Designing a minibinder against a UPF0033 domain protein

An arginine, long and positively charged, stands beside a patch of leucines and a tryptophan on the target, a UPF0033 domain-containing protein from Anaerolineaceae. The binder facing it is a helical miniprotein of 82 residues. Every structure and binding effect described here is computed, and none is measured.

Target sequence: MSFDSFDAEQDCLGLSCPMVLLKTRSAMKKLEVAQVLKMVTTDPNAVLDVEAWTSGLGHELLGCEQDGDIFTFFIRKNR

Starting binder: SPEARRLAERIKDPRTRRQFRRLVRRVEKGSEAARRQLFILTMIVVDLLPRETRLIARDIIKALFGGSEIGREFVRILFPNQ

Predicted complex (target, then binder):
Amino acid sequence: MSFDSFDAEQDCLGLSCPMVLLKTRSAMKKLEVAQVLKMVTTDPNAVLDVEAWTSGLGHELLGCEQDGDIFTFFIRKNR
Amino acid sequence: SPEARRLAERIKDPRTRRQFRRLVRRVEKGSEAARRQLFILTMIVVDLLPRETRLIARDIIKALFGGSEIGREFVRILFPNQ
């Protein structure tokens, strides 16, 4: 599984939910189906929130990485 | 909230509709965790409903999350041409 392959990046550092999800949604709307968004945030609540949001819309959460306080998500658009 | 009840009636999946109503009740009782969960579910529901229902959703978002900077940003992001 390669987390270095993505089509767009959304910077959400320093933001808290729900703003993290709002910006992620906006970035995803610019993508085509099958494209991958990389999103970075410092909000630990984003782990559960991104999982719920992607599952609810039928997107695919390809991976979540953590480096210190930074969480990185890779989300594939499925619709 | 009458706006929340109106949106709930538009949710076709009974399980999702029940979850939405439960979260609204918990938010009315002051649960901050339910408020975050309701925000996420509202985002999902708005994107799954037919586009013509977006104005109803705007009024609901204003009623549930309006009056704060985050609520105003919510409306602006979801309805950028308004």
């Amino acid at each position: 599984m390669s987390f270095d392959s993505f089509d767009a990046e959304q910077d959400c550092l320093g933001l808290s939910c729900p703003m993290v999800l709002l910006k992620t949604r906006s970035a995803m709307k610019k993508l085509e189906v099958a494209q991958v968004l990389k999103m970075v945030t410092t909000d630990p609540n984003a782990v559960l929130d991104v999982e719920a949001w992607t599952s609810g819309l039928g997107h695919e959460l390809l991976g979540c990485e953590q480096d210190g306080d930074i969480f990185t998500f890779f989300i594939r658009k499925n619709r | 909230s009458p706006e929340a009840r109106r949106l709930a009636e538009r949710i076709k999946d009974p399980r999702t509709r029940r979850q939405f109503r439960r979260l609204v009740r918990r938010v009315e009782k002051g649960s901050e965790a339910a408020r975050r969960q309701l925000f996420i579910l509202t985002m999902i529901v708005v994107d799954l409903l037919p586009r013509e229902t977006r104005l109803i959703a705007r009024d609901i978002i204003k009623a549930l999350f309006g009056g704060s900077e985050i609520g105003r940003e919510f409306v602006r992001i979801l309805f950028p041409n308004q």

On the binder's third helix, Phe39, Ile40, Met43, Ile44 and Leu48 cover the nonpolar patch, while Arg36 and Asp47 form salt bridges with the target's Asp49 and Arg25. The fifth helix lies against target Pro18, Met19, Leu22 and Arg25. Each trial makes substitutions in the baseline, the best binder so far.

Trial 1 puts valine in place of Arg36 and asparagine in place of Met43, and predicted affinity is far lower. Valine cannot keep the salt bridge to target Asp49, and asparagine is short and polar where methionine lies against target Leu21, Leu22 and Arg25. The variant has no reliable pose, and either change could be responsible.

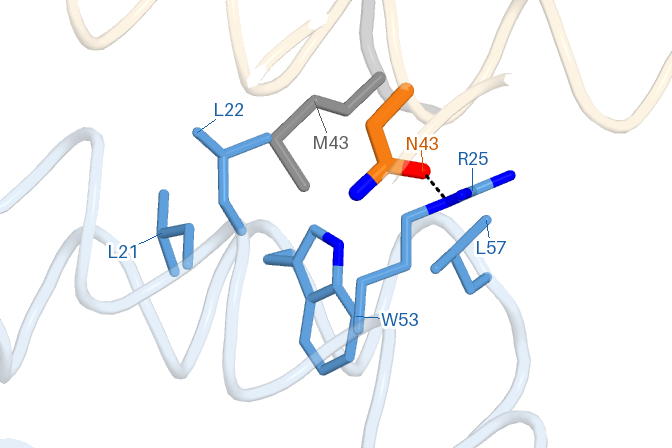
Asparagine in place of Met43 near target Leu21, Leu22 and Arg25, with the old side chain gray, the new one orange and target residues blue. Dashes in these pictures mark polar contacts in a single prediction; the text counts only contacts that most of the models share.

With glycine in place of both Glu73 and Phe74, trial 2 weakens the modelled interaction. The old side chains rest on target Met19 and Leu22 respectively, whereas neither glycine holds a contact. Glycine may also loosen the helix.

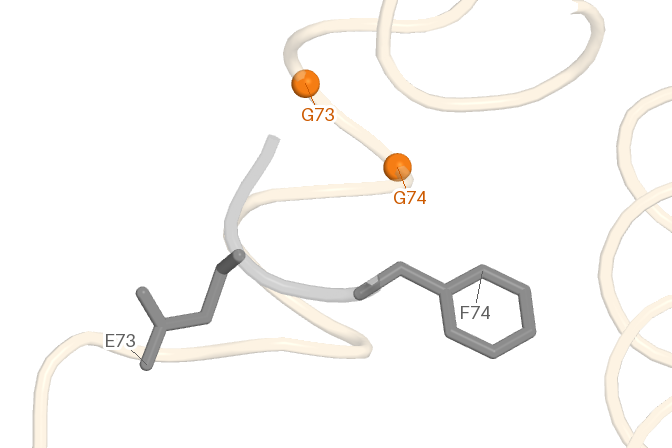
Glycine in place of Glu73 and Phe74, with the old binder laid onto the new pose.

Trial 3 tries phenylalanine in place of Asp47, and predicted affinity drops sharply. An uncharged ring cannot reproduce aspartate's salt bridge with target Arg25, and no dependable pose emerges. This lone substitution suggests that the charge pair matters, although the ring's bulk may also interfere.

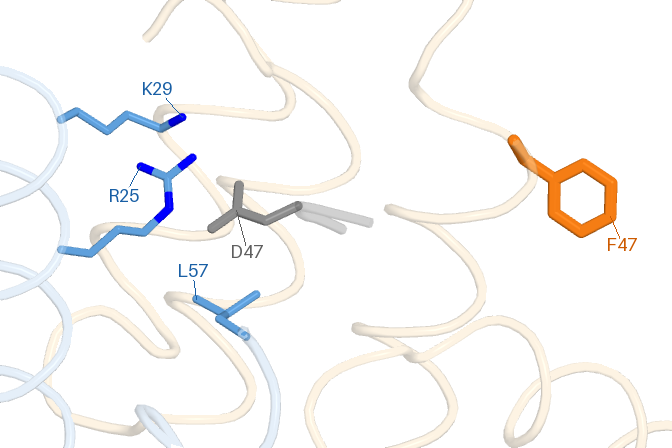
Phenylalanine in place of Asp47, overlaid on the earlier pose near target Arg25, Lys29 and Leu57.

Asparagine in place of Arg36, in trial 4, leaves predicted affinity about the same. A hydrogen bond to target Asp49 replaces the salt bridge, so a neutral polar group seems sufficient here. The baseline keeps arginine.

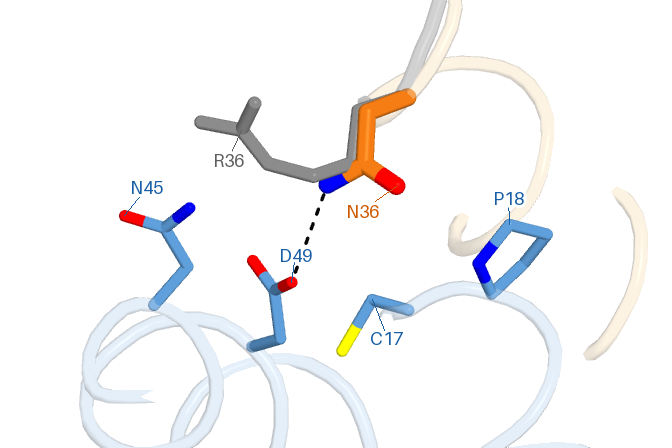
Asparagine in place of Arg36 near target Asn45 and Asp49.

Trial 5 combines leucine in place of Arg36 with serine in place of Leu48, and the modelled interaction gets much weaker. Leucine offers target Asp49 no polar partner, and serine lacks the nonpolar bulk that meets target Leu57. With the pose uncertain, these remain inferences.

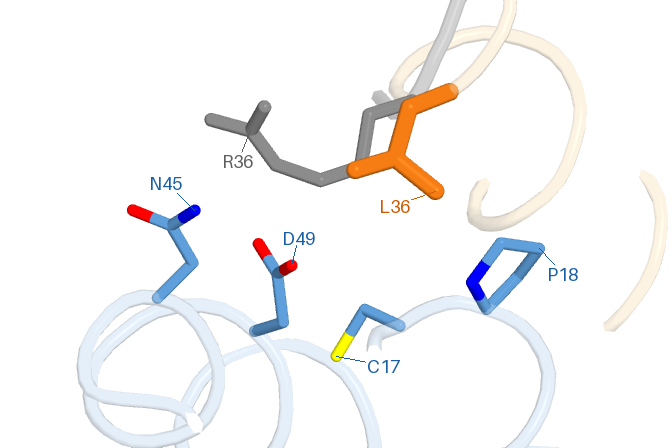
Leucine in place of Arg36 near target Asn45 and Asp49.

For trial 6, phenylalanine in place of Ile40 and isoleucine in place of Phe74 give lower predicted affinity. Ile40 fits against target Leu21, Asp49 and Trp53, while the ring meets Ala52 and Trp53. Ile74 keeps target Leu22 and adds Pro18. Nearby, binder Met43 gains Trp53, but Ile44 loses it and Phe39 loses Leu22. Both substitutions stay nonpolar, so shape is the likely problem.

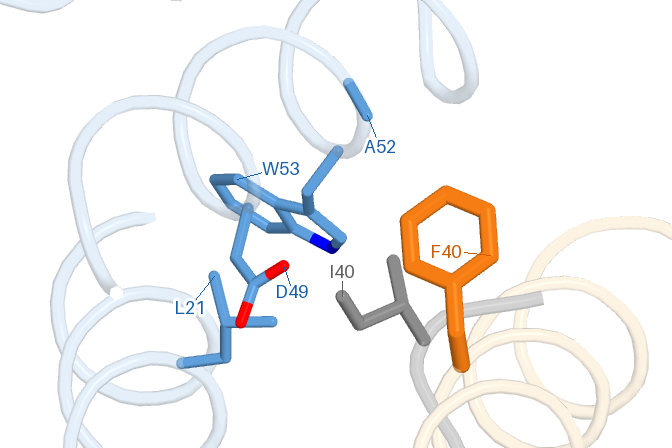
Phenylalanine in place of Ile40 among target Leu21, Asp49, Ala52 and Trp53.

Trial 7 places isoleucine in place of Leu78, with little change in the modelled interaction. These similarly sized side chains both lie against target Arg25, and leucine stays.

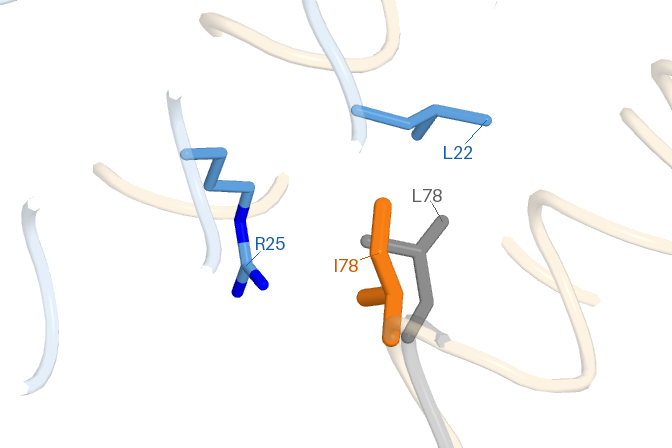
Isoleucine in place of Leu78 near target Leu22 and Arg25.

In trial 8, glutamine in place of Glu73 raises predicted affinity. Glutamate touches target Met19, whereas glutamine makes no steady contact in this model. Binder Arg36 and Phe39 now reach target Cys17, and Phe39 leaves Leu22. Removing a charge beside methionine may help, but the contacts do not clearly explain the gain. This variant becomes the baseline.

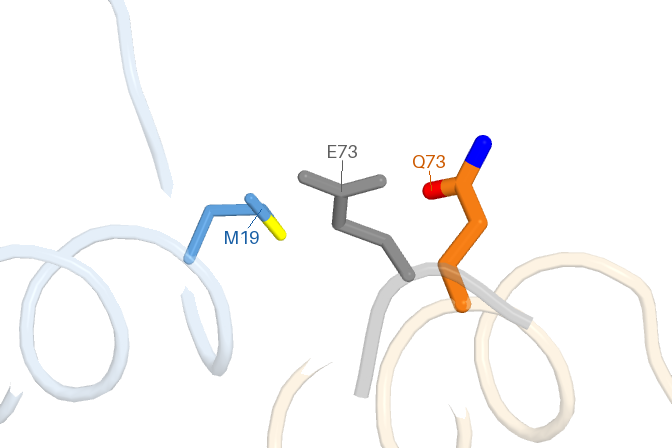
Glutamine in place of Glu73 near target Met19.

Trial 9 has methionine in place of Arg36 and serine in place of Asp47, and predicted affinity is much lower. The charges that pair with target Asp49 and Arg25 disappear together, and the binder finds no convincing pose.

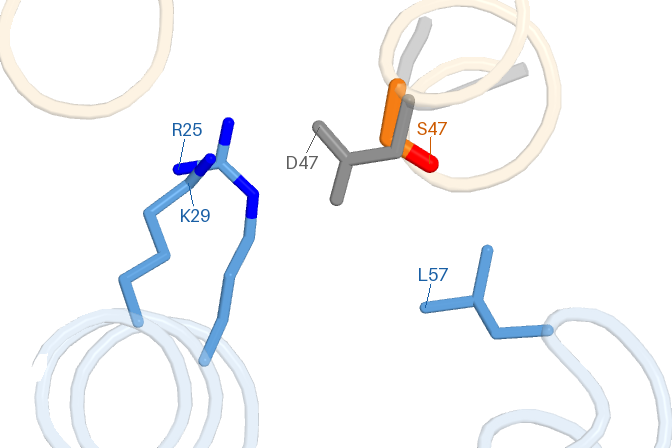
Serine in place of Asp47, overlaid on the earlier pose near target Arg25 and Lys29.

Arginine in place of Asp47 and phenylalanine in place of Leu78, in trial 10, make the modelled interaction far weaker. Leu78 only grazes target Arg25 in the baseline, while Asp47 pairs with it. Reversing that charge plausibly brings repulsion, though the unresolved pose and the second substitution leave the cause open.

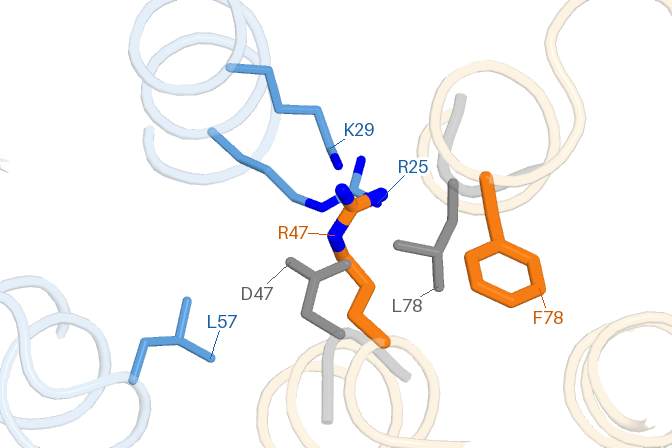
Arginine in place of Asp47 and phenylalanine in place of Leu78, overlaid on the earlier pose near target Arg25 and Lys29.

Trial 11 uses histidine in place of Arg36 and valine in place of Phe39, and predicted affinity falls. Histidine keeps target Cys17 and Asp49, trading the salt bridge for a hydrogen bond. Valine retains target Pro18 but loses Cys17. Since asparagine makes a similar trade harmlessly, suspicion leans toward the smaller side chain at 39.

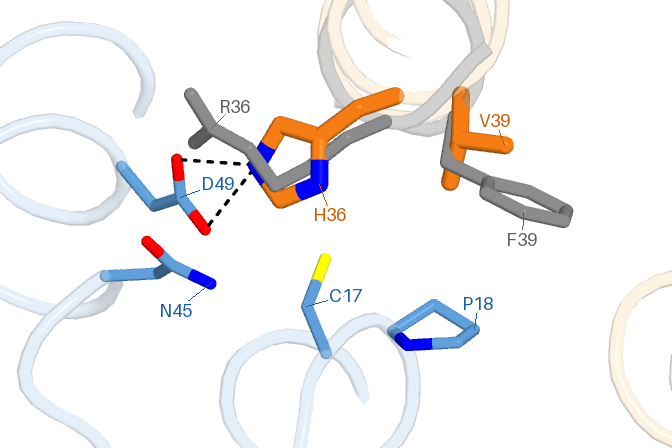
Histidine in place of Arg36 and valine in place of Phe39 near target Cys17, Pro18 and Asp49.

The modelled interaction weakens greatly in trial 12, with isoleucine in place of Arg36 and tryptophan in place of Leu48. Isoleucine forfeits the salt bridge and merely brushes target Pro18 and Asp49, and both it and binder Phe39 are off Cys17. Tryptophan keeps target Leu57 and reaches Arg79, yet that added contact does not rescue the pair.

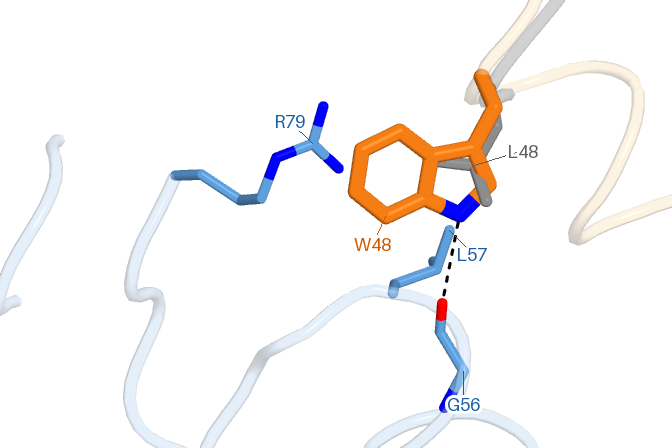
Tryptophan in place of Leu48 near target Gly56, Leu57 and Arg79.

Trial 13 introduces threonine in place of Val27, and predicted affinity hardly moves. Neither residue, on the binder's second helix, has a lasting target contact. Valine is retained.

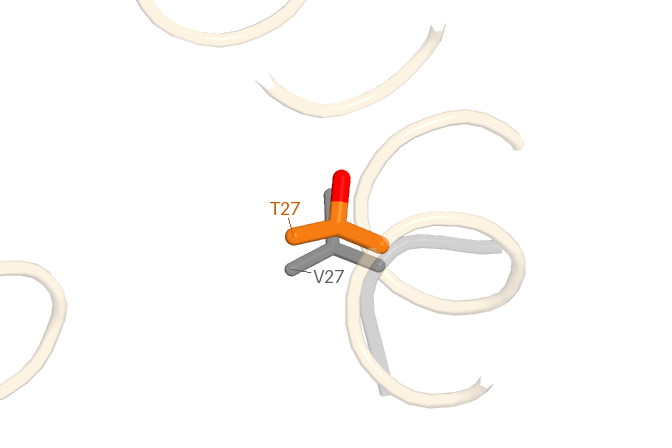
Threonine in place of Val27, with no target residue close enough to draw.

Trial 14 sets tryptophan in place of Phe74 and glutamate in place of Leu78, giving a weaker modelled interaction. Glutamate turns a glancing contact into salt bridges with target Arg25 and Lys29, while tryptophan keeps Leu22 but loses Pro18. Binder Phe39 gains Leu22, and Ile70 gains Met19 and Leu22. However, Arg36 and Phe39 leave target Cys17, and Ile40 leaves Trp53. The disturbed packing may outweigh the new charge pairs.

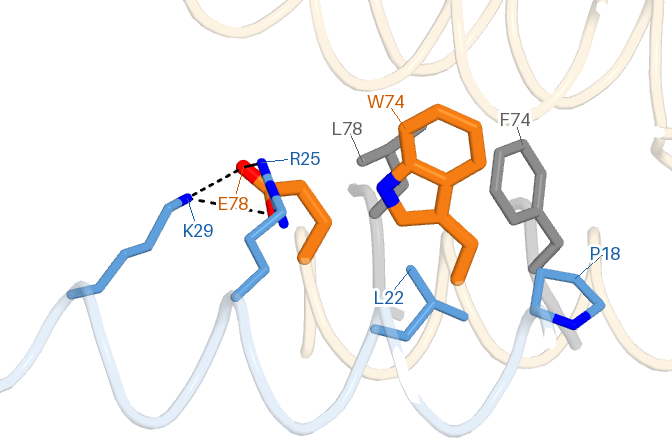
Tryptophan in place of Phe74 and glutamate in place of Leu78 near target Pro18, Leu22, Arg25 and Lys29.

With proline in place of Glu3 and glutamate in place of Ile77, trial 15 gives higher predicted affinity. Position 3, on the first helix, has no steady target contact before or after. Glu77 keeps isoleucine's contact with target Leu22 but not Met19. Its neighbour Leu78 now rests on Leu22 and forms a backbone hydrogen bond with target Arg25. The fifth helix may sit better, although neither substitution is tested alone. Both enter the baseline.

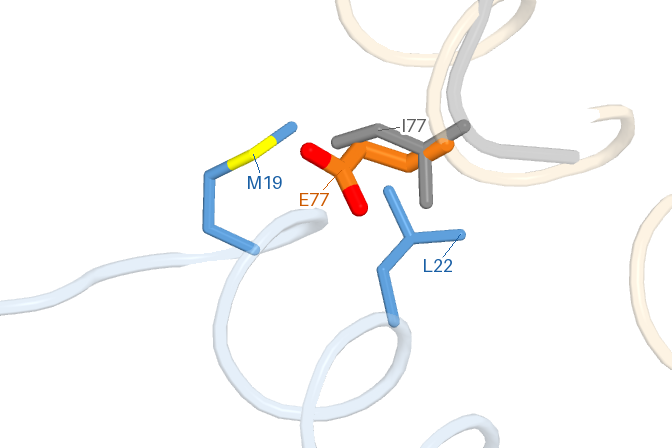
Glutamate in place of Ile77 near target Met19 and Leu22.

Trial 16 repeats threonine in place of Val27 on this baseline, and the modelled interaction is essentially unchanged. Position 27 still lacks a target contact. A salt bridge appears between binder Arg36 and target Asp43 without evident benefit, and valine stays.

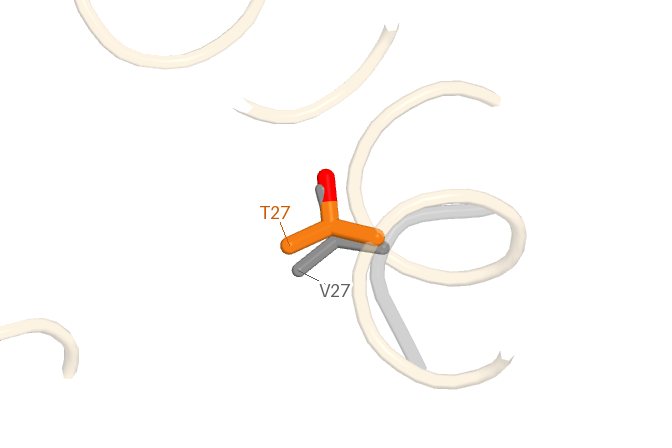
Threonine in place of Val27, with no target residue within drawing range.

Alanine in place of Val24, in trial 17, leaves predicted affinity about level. Neither side chain engages the target from the second helix, and the substitution is not kept.

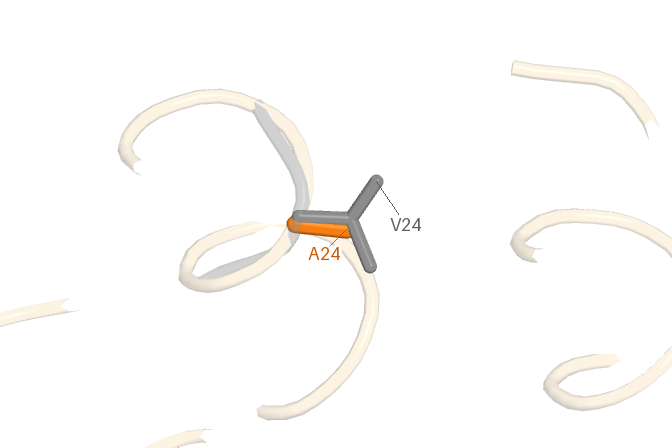
Alanine in place of Val24, with no target residue near enough to show.

The best design is that of trial 15, carrying Pro3, Gln73 and Glu77. Its predicted affinity is far higher than the starting binder's, and its interface is modelled with confidence.

Final binder: SPPARRLAERIKDPRTRRQFRRLVRRVEKGSEAARRQLFILTMIVVDLLPRETRLIARDIIKALFGGSEIGRQFVRELFPNQ

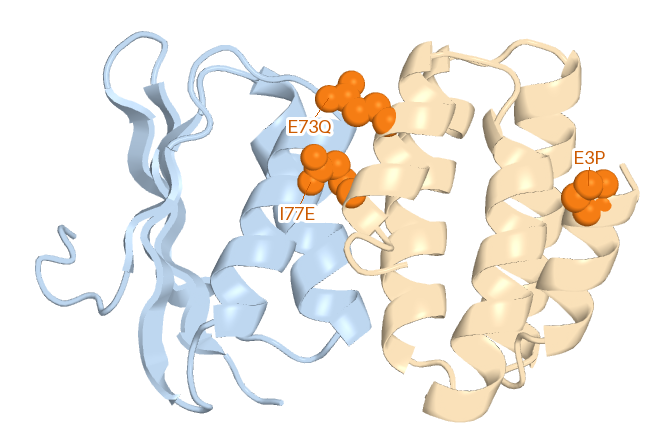
The final complex, with the target pale blue, the binder pale orange and the side chains that differ from the start as orange spheres.

The predictions favor a nonpolar face on the third helix: Phe39 on target Pro18, Ile40 and Met43 against Leu21 and Trp53, and Ile44 and Leu48 against Leu57. On the fifth helix, Ile70, Phe74 and Leu78 cover target Pro18 and Leu22, with Gln73 beside Met19 and Glu77 beside Leu22. Resizing the nonpolar side chains at 39, 40, 48 or 74 is disfavored, though always tested alongside another substitution.

The predictions also favor aspartate at 47, paired with target Arg25, since every variant lacking it fares far worse. Position 36 appears to want a polar side chain, arginine or asparagine, but no particular salt bridge: in the final model Arg36 rests on target Cys17 and Asn45. The things to avoid are a nonpolar residue at 36, an uncharged or positive one at 47, glycines at 73 and 74 together, and new contacts gained at the expense of the existing packing.